# Changes to an antibody Fv at its interface with a VbhA domain protein

The starting design was an antibody Fv modelled against a bacterial antitoxin VbhA domain-containing protein, where it sat on a mostly helical surface.

Target sequence: MPKTANGRVLERLLEPVSSSLNEEAARKLIGLRADRKAQARVEELARKCNEGELTPEERAEYETYVLAGDFIAILQAKARLLLSRRGQRA

Starting Fv: VH: QVQLVQSGAEVKKPGASVKVSCKASGYTFTLYTINWMRQAPGQGLEWMGWIYPRIAYPTYADKFQGRVTFTLDTSISTAYMELSRLRSDDTAVYYCARDLGPFGPSGALDIWGQGTLVTVSS VL: DVVMTQSPLSLPVTLGQPASISCRSSQSYDPSIIPKELHWYLQKPGQSPQLLIYEVSNRASGVPDRFSGSGSGTDFTLKISRVEAEDVGVYYCMQFMQAPATFGQGTKLEIK

Modelled complex:
């Protein structure tokens, strides 16, 4: 596997953006999905990674997916927290 | 074969803590989030939170914030849930389950562990 | 928290007959902005829940085509076109369109 990113470091780096989200942006972030082809592709790349079958090009592709996933996971978590807080005000 | 296997049943006294393990096999552990749910006897399901294993990033439901901790040992593809300051109303079957994390729909939990009964009694 | 209300809570059905389970959310969802993270699970007696339908209407892998889901806004429905003995158990809807994820209280399907 590529280097494991520290979630706390990534959260700190993203705080200026995540603290600025408005409700519309938060909803868009929560809705982010890879399309079906990309979902199947990332699962295939992960399998090849486990089996030692990645080509150099496939490894670069897989590393791009996992890096993006790390960022999206944190932004989505912050977006859900933001929307939960607005519900509490009602 | 894709599966999540949980640790065995536990009996605890009020005030104690419990740590449930959830071992993944047959898939890439770090690609999927692990969600934790519980089900009190005769009751419905309650979501406790999730952890994204690749960066060890947990999110806890507000109800459990401060009492629950999600941790990992990626070297053995295992997630842990620890619940502290147990009360009798924490008696439940605890489940782990996965979804495809940031790449797929949240809460589409396609694989569940078999469940771990935790009984809290004086 | 979003409350998911299921009806009926108890559903006795004759083998071979259709069944319908309703799930209503306390919060309306605009599908053009927020994805349809509304899912259905079956918990057979003594077993863990299993995913039946994800994103309102998509059948999970291995789920027979007699199961279908539909709905929008606040109202969602799970239908079984012809109930079989293996369909016995408790059905739950679940939303994750807003944290925390919440489940309906369950619908117990029994063969009468």
């Amino acid at each position: 596997m590529p280097k494991t990113a520290n979630g706390r470091v990534l959260e700190r780096l993203l705080e200026p953006v995540s603290s600025s989200l408005n409700e519309e942006a938060a909803r868009k972030l929560i809705g982010l999905r890879a399309d079906r082809k990309a979902q199947a592709r990332v699962e295939e790349l992960a399998r090849k990674c486990n089996e030692g079958e990645l080509t150099p090009e496939e490894r670069a592709e897989y590393e791009t997916y996992v890096l993006a996933g790390d960022f999206i996971a944190i932004l989505q978590a912050k977006a859900r927290l933001l929307l939960s807080r607005r519900g509490q005000r009602a | 074969q894709v599966q999540l296997v949980q640790s065995g049943a536990e009996v605890k006294k009020p005030g104690a803590s419990v740590k449930v393990s959830c071992k993944a096999s047959g898939y890439t552990f770090t690609l999927y989030t692990i969600n934790w749910m519980r089900q009190a006897p005769g009751q419905g399901l309650e979501w406790m939170g999730w952890i994204y294993p690749r960066i060890a990033y947990p999110t806890y439901a507000d109800k459990f914030q401060g009492r629950v901790t999600f941790t990992l040992d990626t070297s053995i593809s295992t997630a842990y849930m620890e619940l502290s300051r147990l009360r009798s109303d924490d008696t439940a079957v605890y489940y782990c389950a996965r979804d495809l994390g940031p790449f797929g729909p949240s809460g589409a939990l396609d694989i569940w562990g078999q469940g771990t009964l935790v009984t809290v009694s004086s | 928290d979003v409350v998911m209300t299921q009806s009926p809570l108890s559903l006795p059905v004759t083998l071979g007959q259709p069944a319908s389970i309703s799930c209503r959310s306390s919060q309306s969802y605009d599908p053009s902005i927020i994805p349809k993270e509304l899912h259905w699970y079956l918990q057979k007696p003594g077993q863990s829940p299993q995913l039946l339908i994800y994103e309102v209407s998509n059948r999970a892998s291995g789920v027979p085509d007699r199961f279908s889901g539909s709905g929008s806004g606040t109202d969602f429905t799970l239908k079984i076109s012809r109930v079989e003995a293996e369909d016995v158990g408790v059905y739950y809807c679940m939303q994750f369109m807003q944290a925390p994820a919440t489940f309906g209280q369950g619908t117990k399907l029994e063969i009468k």

Numbering is sequential along each chain, and residues without a chain label belong to the target. CDR-H1 lay against Val42, Glu43 and Ala46, while CDR-H2 spanned the helical segments bearing Gly7 and Asp70. CDR-H3 reached Arg33, Gln39 and Arg80, and light-chain glutamates formed salt bridges with both arginines.

All structures and outcomes here were computed, and none was tested experimentally. Each mutant was built on and compared with the best design so far, the incumbent.

## Heavy-chain G104Y + light-chain I34W

Heavy-chain Gly104 grazed Arg33 and Gln39, and light-chain Ile34 rested on Arg27. With both made aromatic, predicted binding was essentially unchanged, and the incumbent stayed. The tyrosine contacted Leu32, Arg33, Ala34 and Ile72, and the tryptophan Arg27 and Leu83. Heavy-chain Pro102 left Gly69 and Ile72, perhaps offsetting these gains.

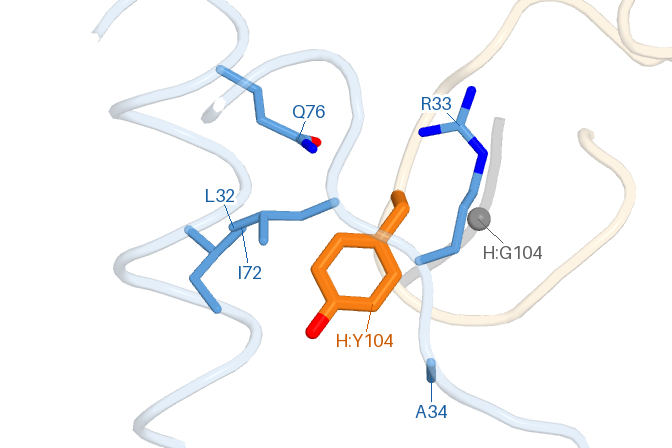
Heavy-chain G104Y near Leu32, Arg33, Ala34 and Ile72, with the old residue gray, the new one orange and target residues blue. These views use one predicted model apiece and draw its polar contacts as dashes; the discussion ignores those that don't recur across predictions.

## Heavy-chain G104K + light-chain N58S

The same glycine beside Arg33 became lysine, and light-chain Asn58, which had no lasting target contact, became serine. This mutant scored below the incumbent. The serine also stayed clear of the target, whereas the lysine put a positive charge against Arg33, making repulsion a likely cause.

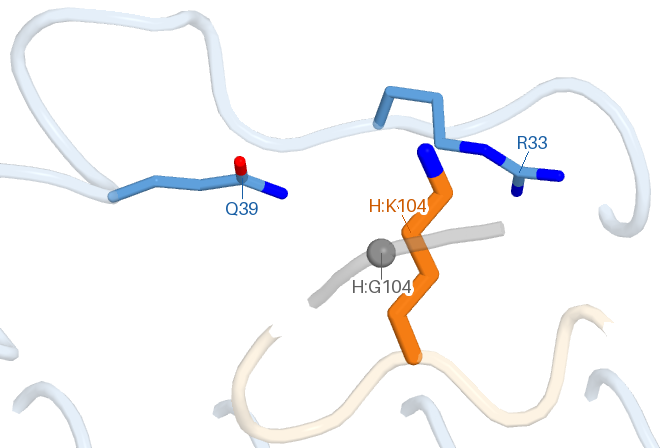
Heavy-chain G104K with Arg33 and Gln39.

## Light-chain I34D + F96Y

Light-chain Ile34 lay against Arg27, and light-chain Phe96 met Arg80 through packing and a backbone hydrogen bond. Predicted binding was improved, and both changes were kept. The aspartate added a salt bridge to Arg27, while the tyrosine reproduced the old contacts. Charge pairing seemed the likelier explanation, although neither change was tried alone.

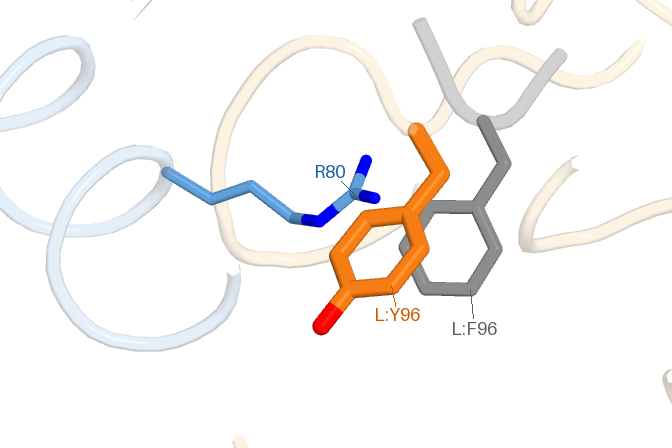
Light-chain F96Y beside Arg80.

## Heavy-chain I55H + Y57E

Heavy-chain Ile55 nestled among Gly7, Leu10, Asp70 and Ile74, bonding backbone to backbone with Gly7. Heavy-chain Tyr57 touched Gly7 and Ile74 and hydrogen-bonded to Glu11. The modelled interaction got weaker. The histidine retained only Ile74, and the glutamate paired with Lys3 but approached the like-charged Glu11. Lost packing and repulsion may both have contributed.

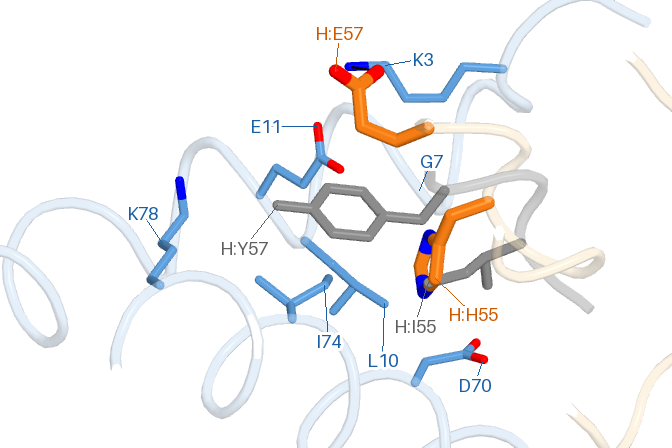
Heavy-chain I55H + Y57E among Lys3, Gly7, Leu10, Glu11, Asp70 and Ile74.

## Heavy-chain L31G + light-chain P35L

In the incumbent, heavy-chain Leu31 covered Val42, Glu43 and Ala46, and light-chain Pro35 touched Ile30. The mutant came out far behind in the prediction. Neither replacement held a steady contact, and light-chain Asp34 lost its salt bridge to Arg27. Besides the missing packing, removal of the rigid proline may have reshaped CDR-L1.

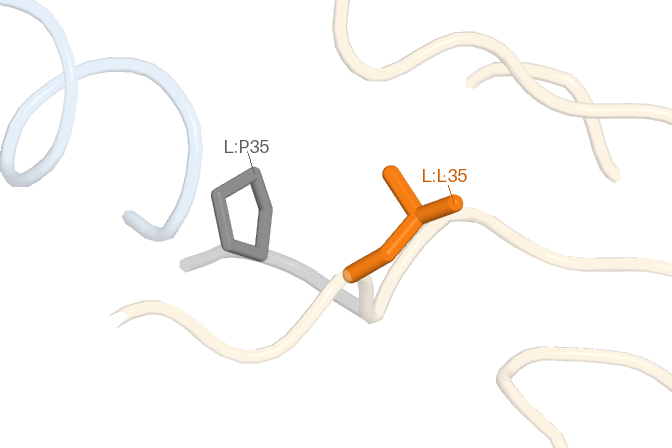
Light-chain P35L, with no target residue near enough to be shown.

## Heavy-chain Y32L + T59F

Heavy-chain Tyr32 hydrogen-bonded to Glu43, and heavy-chain Thr59 only brushed Ala77. The mutant scored about level with the incumbent and was not adopted. The leucine disengaged from the target while the phenylalanine settled on Ala77 and Leu81, so a polar loss may have balanced a nonpolar gain.

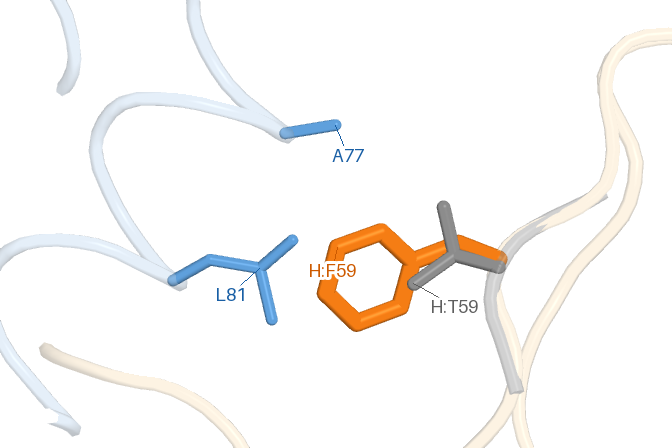
Heavy-chain T59F with Ala77 and Leu81.

## Heavy-chain R54N + P105Q

Heavy-chain Arg54 touched Val66 and formed a salt bridge with Asp70, and heavy-chain Pro105 leaned on Arg33. Predicted binding hardly moved, leaving the incumbent in place. The asparagine hydrogen-bonded to Asp70, and the glutamine to Arg80 and the Ala73 backbone. These bonds possibly compensated for the salt bridge.

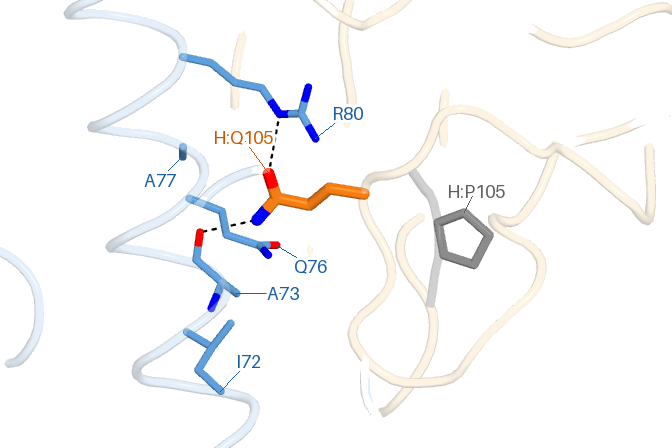
Heavy-chain P105Q near Ala73, Gln76 and Arg80.

## Heavy-chain T59L + S106T

Heavy-chain Thr59 skimmed Ala77, and heavy-chain Ser106 hydrogen-bonded to Arg80. The modelled interaction stayed about as strong, and neither change was kept. The leucine reached Leu81, and the threonine lay against Arg80 without the hydrogen bond, apparently an even exchange.

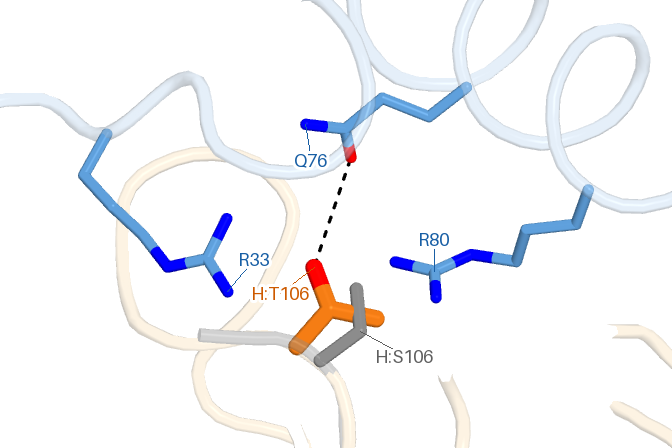
Heavy-chain S106T with Arg33, Gln76 and Arg80.

## Heavy-chain P58T + G104S

Heavy-chain Pro58 had no persistent partner on the target, and heavy-chain Gly104 lay at the fringe of Arg33 and Gln39. This mutant was predicted to bind more tightly and became the incumbent. The threonine only grazed Arg8, the serine packed against Arg33, and heavy-chain Tyr52 gained a hydrogen bond to Asp70. Serine may have fitted because it lacked lysine's charge and tyrosine's bulk, but replacing the proline could also have let CDR-H2 settle.

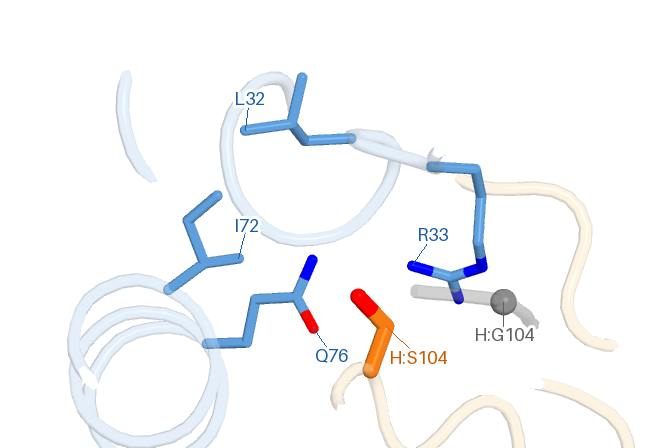
Heavy-chain G104S near Leu32, Arg33, Ile72 and Gln76.

## Heavy-chain Y52I + light-chain Q98L

Heavy-chain Tyr52 lay over Asp70 and Ala73, hydrogen-bonding to the former, and light-chain Gln98 touched Leu83. Predicted binding was reduced. The leucine preserved the Leu83 contact, but the isoleucine scarcely reached Asp70 or Ala73, suggesting that the ring and its hydroxyl mattered. Light-chain Ala99 also exchanged its backbone bond with Arg80 for one with Ser84.

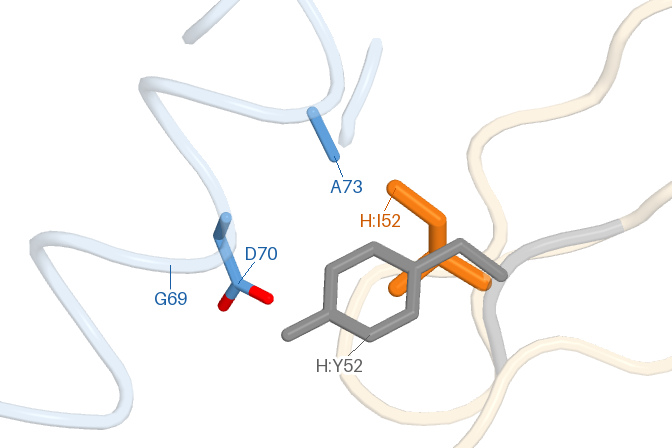
Heavy-chain Y52I with Gly69, Asp70 and Ala73.

## Heavy-chain R54G + light-chain Y96E

Heavy-chain Arg54 engaged Val66 and Asp70, and light-chain Tyr96 lay along Arg80. The mutant scored far below the incumbent. The glycine lost both partners, and the glutamate traded packing on Arg80 for a salt bridge. Since asparagine had been tolerated at heavy-chain position 54, losing all polar contact with Asp70 there may have been costly, as may losing the light-chain ring.

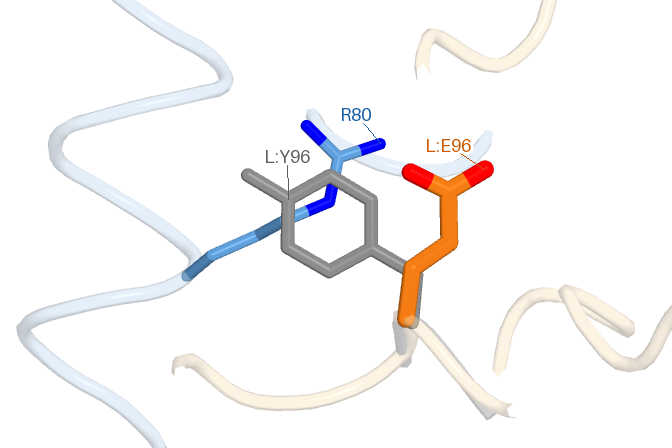
Light-chain Y96E beside Arg80.

## Heavy-chain I55Y + light-chain Q27H

Heavy-chain Ile55 sat between Gly7, Leu10, Asp70 and Ile74, while light-chain Gln27 just reached Gly87. The mutant was predicted to bind more weakly. The histidine made no regular contact. The tyrosine hydrogen-bonded to Asp70 but left Ile74, and its backbone bond moved from Gly7 to Lys3. Heavy-chain Tyr57 also lost packing on Gly7 and Glu11, so the larger residue probably displaced the loop.

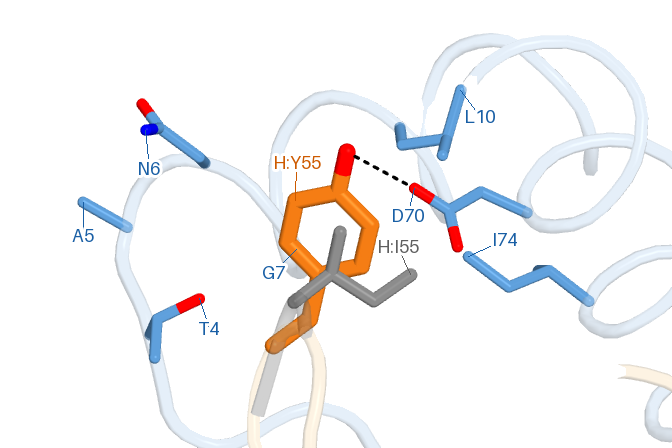
Heavy-chain I55Y among Asn6, Gly7, Leu10, Asp70 and Ile74.

## Heavy-chain G101Y + light-chain I33T

Heavy-chain Gly101 had marginal contact with Gln39, and light-chain Ile33 rested on Arg27. The modelled interaction got stronger, and both changes were carried forward. The tyrosine packed against Arg33, heavy-chain Ser104 gained a hydrogen bond to the Leu32 backbone, and the threonine largely released Arg27. Aromatic rings pair well with arginine, which plausibly explained the gain, although the tyrosine's share was not isolated.

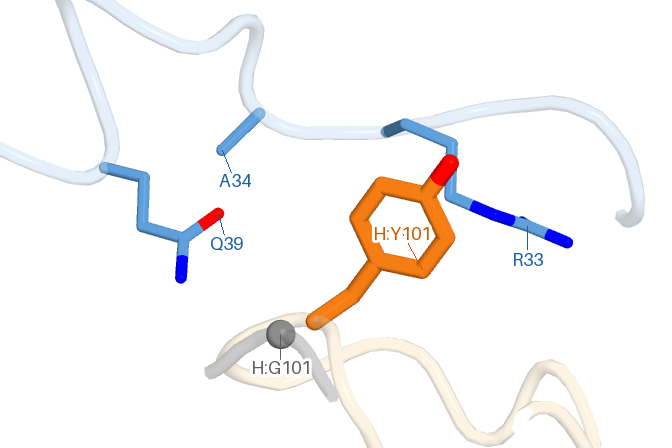
Heavy-chain G101Y with Arg33, Ala34 and Gln39.

## Heavy-chain Y52A + P102G

Heavy-chain Tyr52 covered Gly69, Asp70 and Ala73, and heavy-chain Pro102 abutted Gln39. With both made smaller, the mutant came out behind in the prediction. The alanine lost hold of the target, while the glycine backbone hydrogen-bonded to Gln39. This again pointed to the tyrosine, though a more flexible CDR-H3 may have added to the cost.

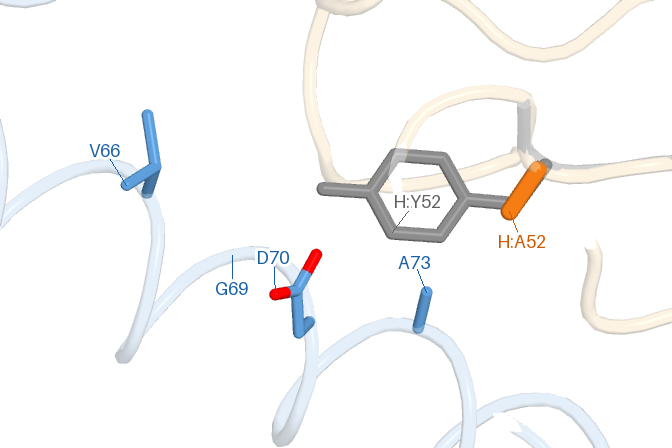
Heavy-chain Y52A with Val66, Gly69, Asp70 and Ala73.

## Heavy-chain P105H + light-chain Q98T

Heavy-chain Pro105 now touched Gln76 and bonded through its backbone to Arg80, and light-chain Gln98 met Leu83 and Ser84. Predicted binding was about the same, so the incumbent stood. The histidine engaged Ala73, Gln76, Ala77 and Arg80, and the threonine kept only Ser84. Losses nearby, including the backbone bond between light-chain Ala99 and Arg80, may have cancelled any benefit.

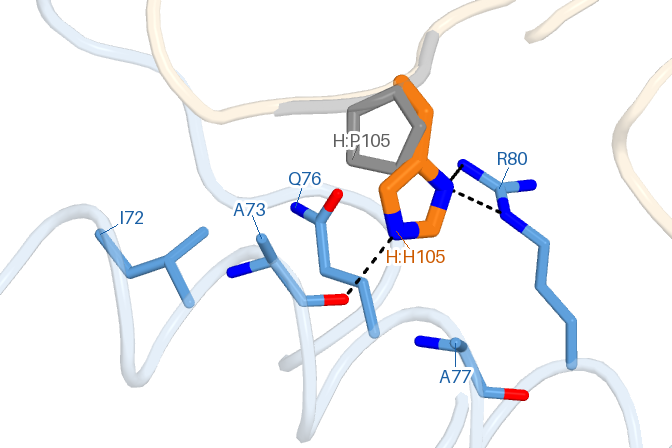
Heavy-chain P105H near Ala73, Gln76, Ala77 and Arg80.

## Heavy-chain P58T + G101Y + G104S with light-chain I33T + I34D + F96Y

The best design overall carried these changes and came out far ahead of the start in the prediction, with a confidently modelled interface.

Final Fv: VH: QVQLVQSGAEVKKPGASVKVSCKASGYTFTLYTINWMRQAPGQGLEWMGWIYPRIAYTTYADKFQGRVTFTLDTSISTAYMELSRLRSDDTAVYYCARDLYPFSPSGALDIWGQGTLVTVSS VL: DVVMTQSPLSLPVTLGQPASISCRSSQSYDPSTDPKELHWYLQKPGQSPQLLIYEVSNRASGVPDRFSGSGSGTDFTLKISRVEAEDVGVYYCMQYMQAPATFGQGTKLEIK

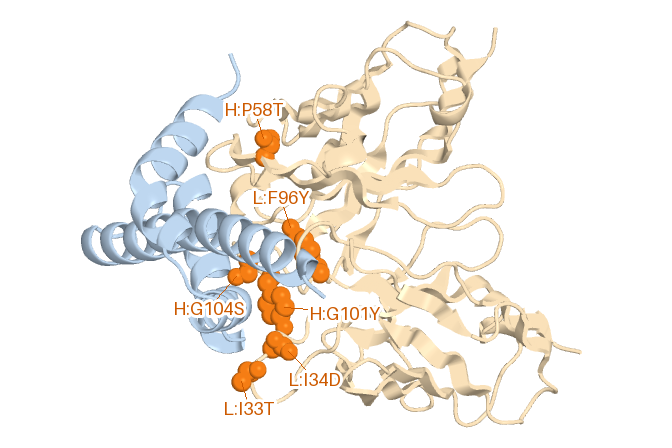
The final complex, with the target pale blue, the Fv pale orange and side chains differing from the start as orange spheres.

In CDR-H2, the predictions favored retaining heavy-chain Tyr52 over Asp70 and Ala73, a hydrogen-bond donor for Asp70 at heavy-chain position 54, aliphatic heavy-chain Ile55 against Leu10 and Ile74, and heavy-chain Tyr57 beside Glu11. Around the target's arginines, they favored a mixture of acids and aromatic rings: light-chain Asp34 near Arg27, light-chain Glu37 between Arg33 and Arg80, light-chain Glu55 and heavy-chain Tyr101 on Arg33, and light-chain Tyr96 on Arg80. Small, neutral heavy-chain Ser104 suited the space beside Leu32 and Arg33.

Because changes came in pairs, these preferences remained inferences. Larger side chains at heavy-chain positions 59 and 105 added contacts without a predicted gain. The predictions disfavored placing like charges beside Arg33 or Glu11, putting rings at heavy-chain position 55 and trimming heavy-chain Tyr52. They ran most strongly against the pairs that cut heavy-chain Leu31 or Arg54 to glycine while replacing light-chain Pro35 or Tyr96, respectively.